Client: A phenylalanine stands out at this site, on a target strand that the binder pairs with. The target is a bacterial thioesterase, and the binder a 69-residue minibinder.

Target sequence: MSFTKTYTVKDEHIDVQNIMDGLYYPFYMEWCRHDFIREVLGFDFEEQAHKGVNMVLSEYSLKFVRSLKSGDEFTVSCELFGDAKGLPRLHFKQTITCKNKVMTTGMFTGTCISAGGRPYLPESILEKIAGQPVLE

Starting binder: MDYELVTVKVNGEKVPVELEFDDDSITILFRYGGRRFKVTITGDHRNIATWSKEKVKKMVEHFLKSRFL

Consultant: All structures and binding effects here are computed, not measured, and may be mistaken.

Client: The binder's loop residue W51 rests against target G22, L23, P26 and F64. Does W51V bring stronger binding than the starting design?

Consultant: No, predicted binding weakens. Valine makes no lasting target contact and is probably too short to span that nonpolar patch.

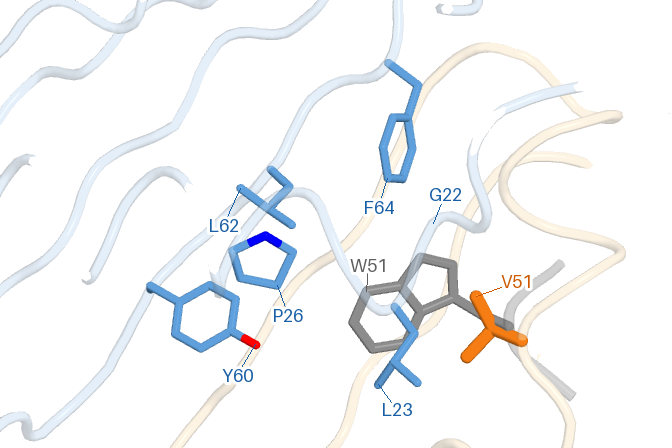
W51V beside target G22, L23, P26 and F64, with the old side chain gray, the new one orange and target residues blue. Throughout, dashed lines are the polar contacts of just the one model drawn; a bond that most other predictions lack is treated as absent in the text.

Client: T42, on the binder's pairing strand, hydrogen-bonds to the backbone of target L62 and F64. Could T42I tighten the hold?

Consultant: No, the modelled hold stays similar, so threonine remains. Isoleucine keeps the backbone pairing, and its contact with target K63 may offset the lost side-chain bond to L62.

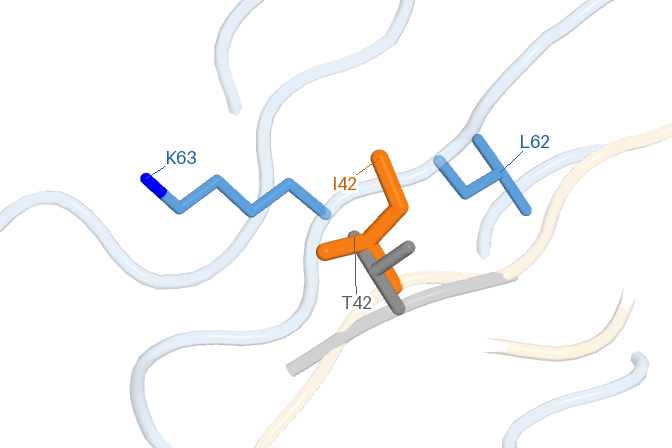
T42I with target L62 and K63.

Client: Along that strand, R36 grazes target S58, K38 pairs with S58 and Y60, and I41 touches F64. How should R36E, K38M and I41K together rank?

Consultant: Far below the starting design, with no reliable predicted placement of the binder. A charge beside target F64 may be costly, but these changes cannot be separated.

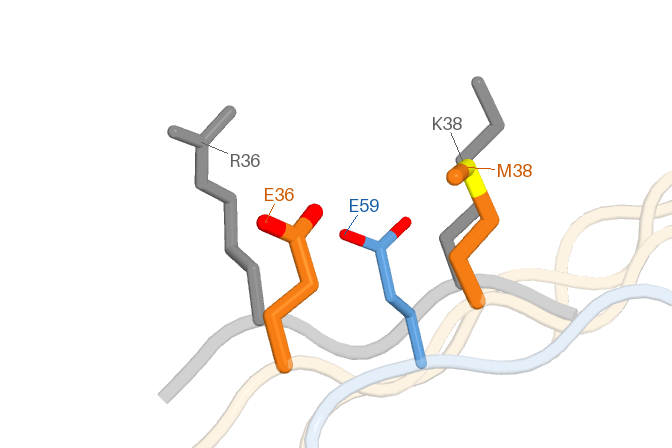
K38M and R36E with target E59.

Client: S66, in the binder's second helix, has no lasting target contact. Does S66H strengthen binding?

Consultant: Yes, stronger binding is predicted, making this the best design so far. Histidine has no steady target partner either, so the contacts leave the gain unexplained.

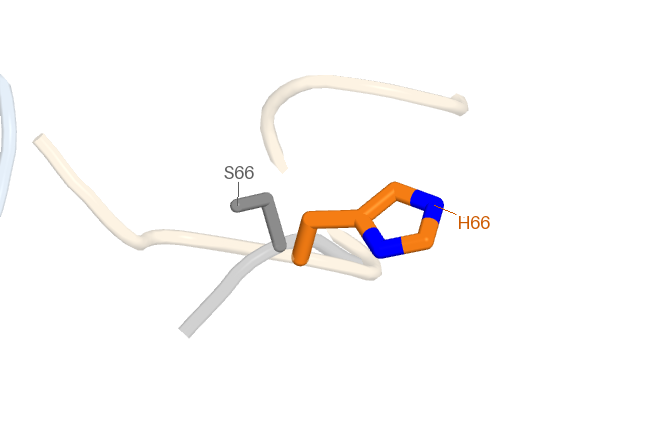
S66H, with no target residue near enough to draw.

Client: Binder V39 touches target Y60, M59 touches L23, and R67 skims M55, V56 and L57. Could V39I, M59F and R67K give a tighter hold?

Consultant: No, a far looser one is predicted. I39 still meets target Y60, F59 reaches L23, P26 and Y60, and K67 stays marginal. Two bulkier residues may crowd Y60, though neither is isolated here.

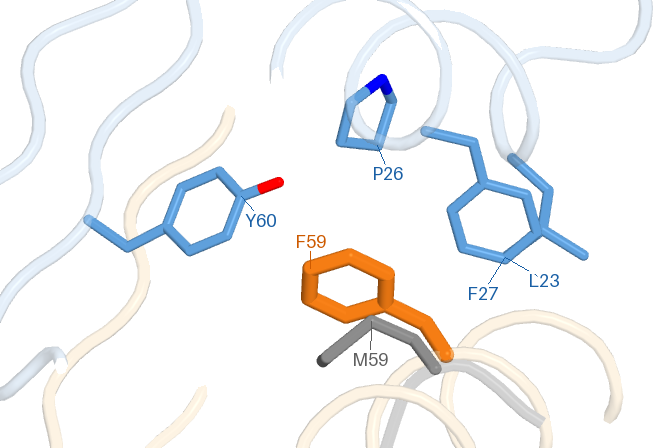
M59F with target L23, P26, F27 and Y60.

Client: Binder V39 meets target Y60, H62 touches F27 and hydrogen-bonds to E30, and F68 touches F45. Where does a candidate with V39I, H62F and F68R rank?

Consultant: Below the best design so far, as modelled. I39 keeps its contact, F62 loses target E30, and R68 adds H34 and a salt bridge to E46. The lost hydrogen bond could matter, but so could either other change.

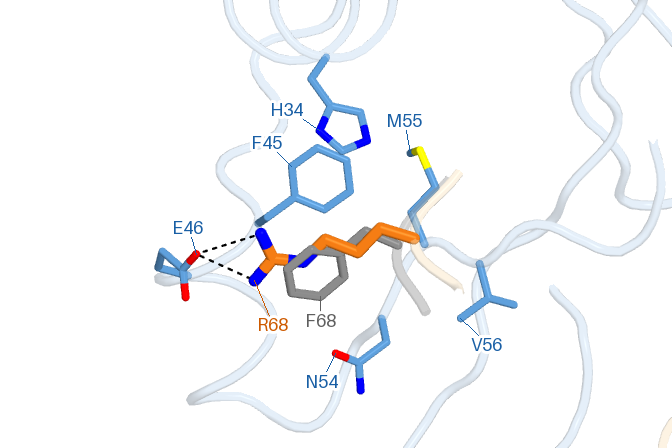
F68R with target H34, F45 and E46.

Client: R46, in the binder's first helix, hydrogen-bonds with target Q17 and touches I19. Does R46P bring stronger binding?

Consultant: No, computed binding weakens. Proline only brushes Q17, and binder T50 loses target D15 and I19. Rigid and lacking a backbone NH, proline probably disturbs how this helix sits.

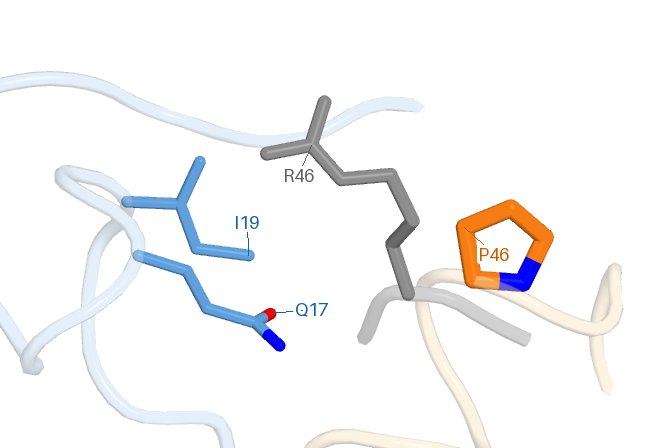
R46P with target Q17 and I19.

Client: Binder V39 contacts target Y60, while K58 skims L23 and R67 skims M55 through L57. Could V39I, K58L and R67K tighten the hold?

Consultant: No, the predicted hold loosens. I39 stays against target Y60, L58 and K67 remain peripheral, and binder D44 loses its backbone bond to target F64. No single change can be blamed.

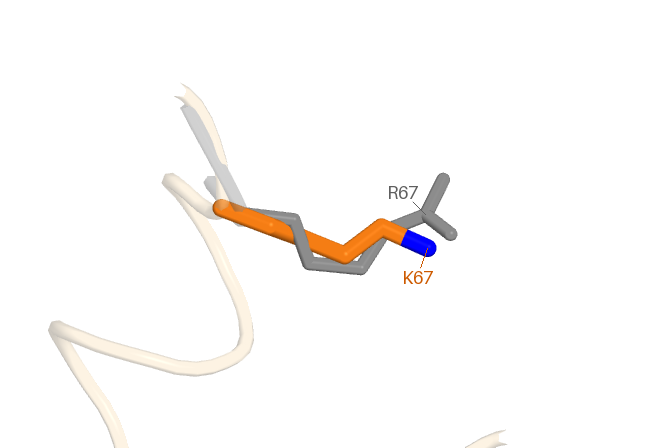
R67K, with no target residue within drawing range.

Client: Binder M59, in the second helix, leans on target L23. How should M59F alone rank?

Consultant: Far below the best design so far in predicted binding. The ring adds target Y60, but binder R46 loses its bonds to target Q17. Flexible methionine probably fits where a rigid ring shifts the binder.

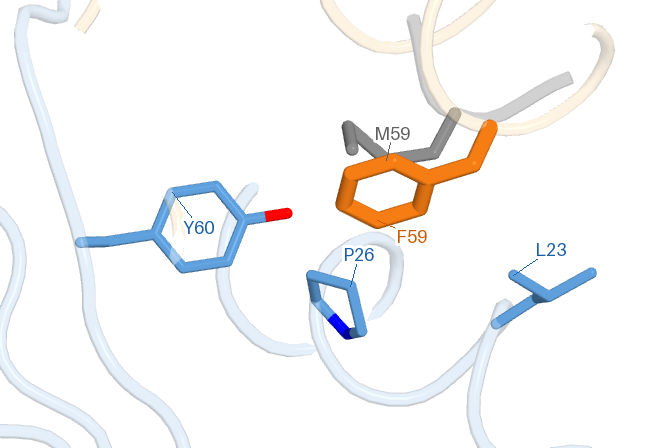
M59F with target L23, P26 and Y60.

Client: Binder N47, in the first helix, touches target F64 and hydrogen-bonds to S67. Does N47S strengthen binding?

Consultant: No, weaker binding is expected. In this design the shorter serine loses target S67 and hardly reaches F64, which may explain the drop.

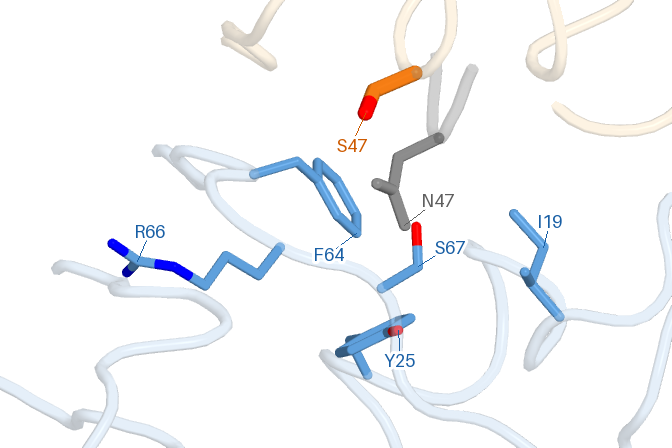
N47S with target Y25, F64 and S67.

Client: Binder K38 pairs with target S58 and Y60, W51 covers the patch around L23, and K55 forms a salt bridge with D21. Could K38N, W51F and K55V tighten the hold?

Consultant: No, the modelled hold is far looser. N38 loses target S58, F51 loses P26, and V55 trades the salt bridge for contact with L23. Any of these could contribute.

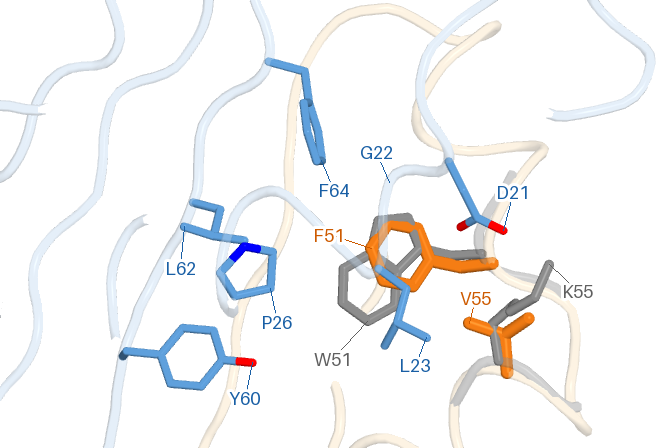
W51F and K55V with target D21, L23, P26 and F64.

Client: F68, in the binder's tail, lies against target F45. Where does F68R alone rank?

Consultant: Above the best design so far in the predictions, and it is carried forward. Arginine keeps target F45, adds H34 and forms a salt bridge with E46, while binder R67 gains a backbone bond to target L57. A long chain with a positive tip seems to suit this mixed aromatic and acidic surface. The earlier loss involving F68R therefore probably came from its companions.

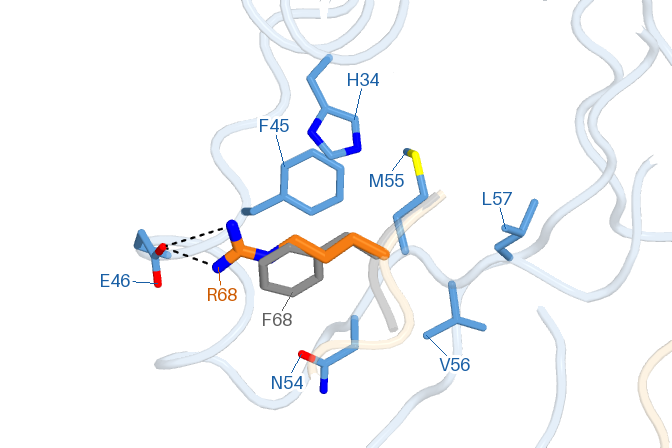
F68R with target H34, F45, E46 and L57.

Client: Binder M59 now touches both target L23 and Y60. Does M59F bring stronger binding here?

Consultant: No, predicted binding again weakens greatly. The ring adds target P26, but binder R67 loses its bond to target L57. Extra contact apparently cannot make up for a poor fit.

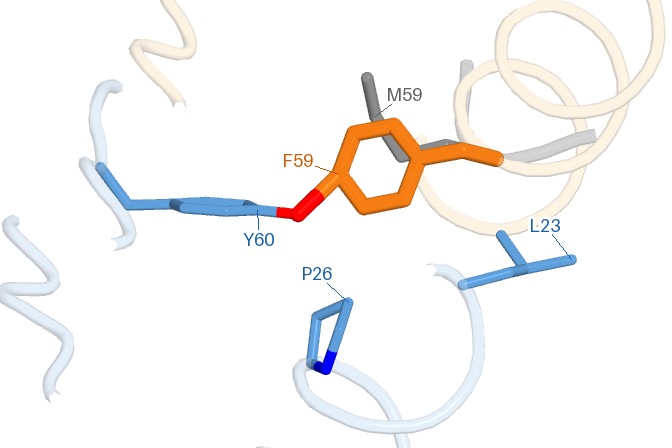
M59F beside target L23, P26 and Y60.

Client: Binder K55, in the second helix, touches target L23 and forms a salt bridge with D21. Could K55R tighten the hold?

Consultant: No, the computed hold is similar, so lysine stays. Arginine loses target L23 but keeps the bridge, suggesting that either positive side chain serves.

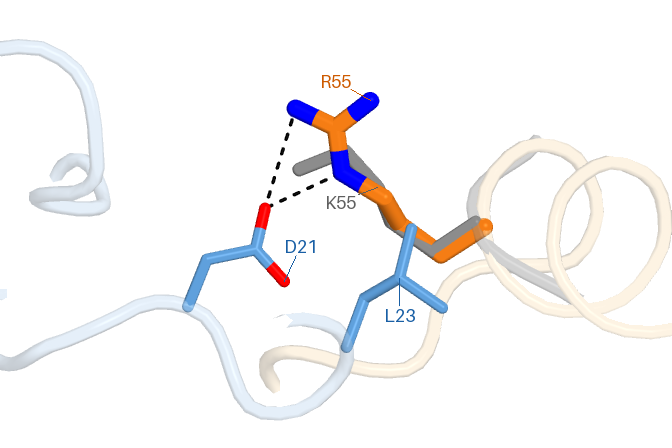
K55R with target D21 and L23.

Client: Binder F37 touches target S58, I41 touches F64, and K55 pairs its charge with D21. How should F37Y, I41L and K55R together rank?

Consultant: Above the best design so far, as modelled, and all three are kept. Y37 retains target S58, R55 retains the bridge, and L41 reaches L62 as well as F64. Binder I48 also gains target F64. A snugger nonpolar fit is plausible, and K55R alone made little difference, but no one change can take the credit.

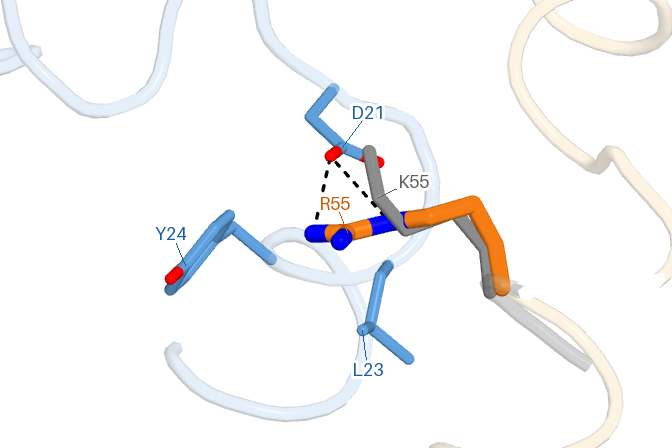
K55R with target D21, L23 and Y24.

Client: Binder V39, on the pairing strand, sits against target Y60. Does V39I alone strengthen binding?

Consultant: No, much weaker binding is predicted. Isoleucine still meets Y60, but binder W51 loses target F64 and binder T50 loses target I19. The extra carbon may overfill a tight space, consistent with every earlier candidate carrying it falling behind.

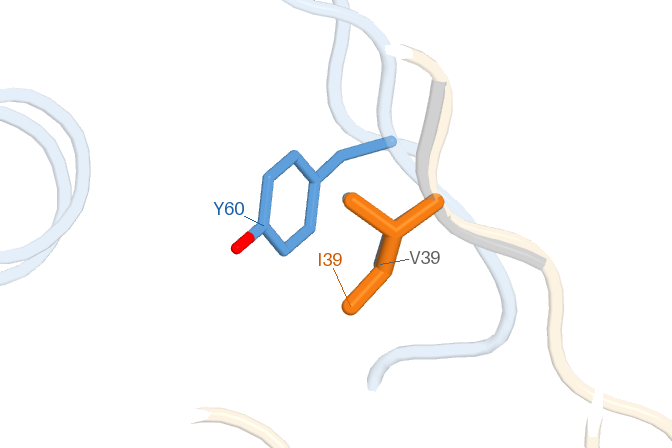
V39I with target Y60.

Client: Binder N47 now hydrogen-bonds to target Y25 and S67 and touches F64. Could N47S tighten the hold here?

Consultant: No, the predicted hold stays similar, and asparagine remains. Serine loses target Y25 but this time keeps S67 and F64, perhaps why it is tolerated here and was not before.

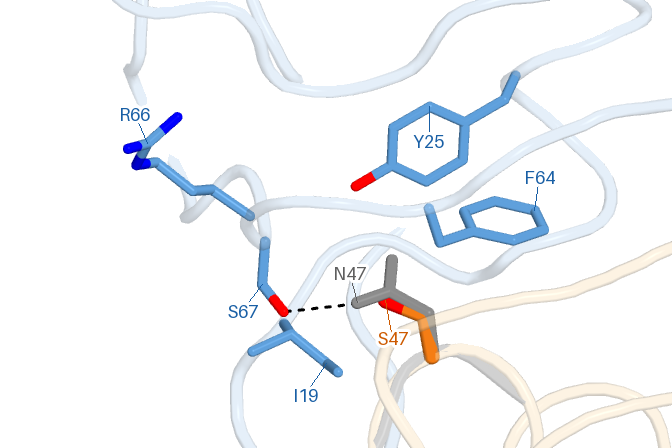
N47S beside target Y25, F64 and S67.

Client: Binder R46 bonds through its backbone to target Q17, N47 bonds to Y25 and S67, and K58 grazes L23. Where do R46P, N47S and K58L together rank?

Consultant: Far below the best design so far in predicted binding. P46 loses the bond to target Q17, S47 keeps S67 and F64, and L58 settles against L23. Proline is a suspect, having hurt alone, though its share here is unknown.

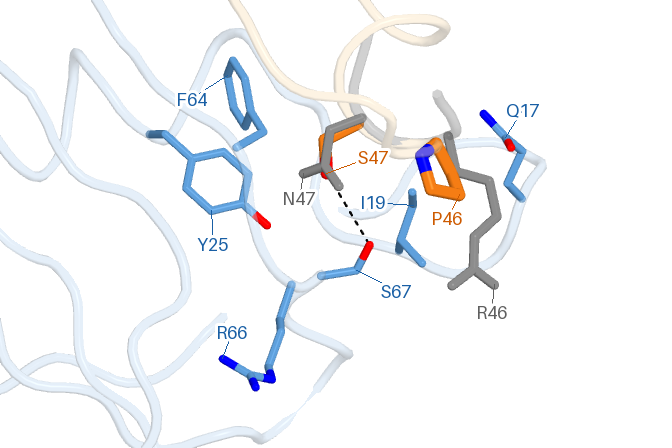
N47S and R46P with target Q17, Y25, F64 and S67.

Client: Which design is best overall?

Consultant: The one carrying F37Y, I41L, K55R, S66H and F68R. Its predicted binding is far better than the start's, with a confidently modelled interface.

Final binder: MDYELVTVKVNGEKVPVELEFDDDSITILFRYGGRRYKVTLTGDHRNIATWSKERVKKMVEHFLKHRRL

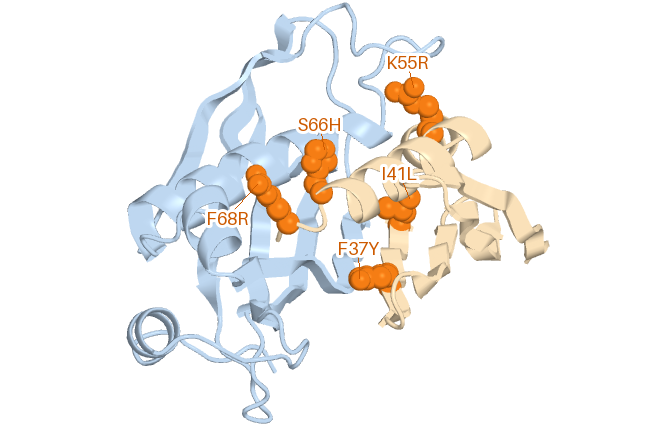
The final complex, target pale blue and binder pale orange, with side chains that differ from the start as orange spheres.

Client: What does this target want from a binder?

Consultant: The predictions favor a strand whose backbone, at binder positions 38, 40, 42 and 44, pairs with target Y60, L62 and F64. They favor nonpolar side chains of the right size: valine at 39 against target Y60, flexible methionine at 59 against L23, and tryptophan at 51 across G22, L23, P26 and F64. Leucine at 41 suits target L62 and F64, though it only appears alongside other changes. Binder L69, never varied, nestles among target I37, L57, L90 and F92.

Around that core, they favor arginine at 68 for target E46, either lysine or arginine at 55 for D21, and asparagine at 47 as the safer partner for S67. Histidine at 62 bonds to target E30, while histidine at 66 helps for no visible reason. They disfavor isoleucine at 39, phenylalanine at 59, valine at 51 and proline at 46.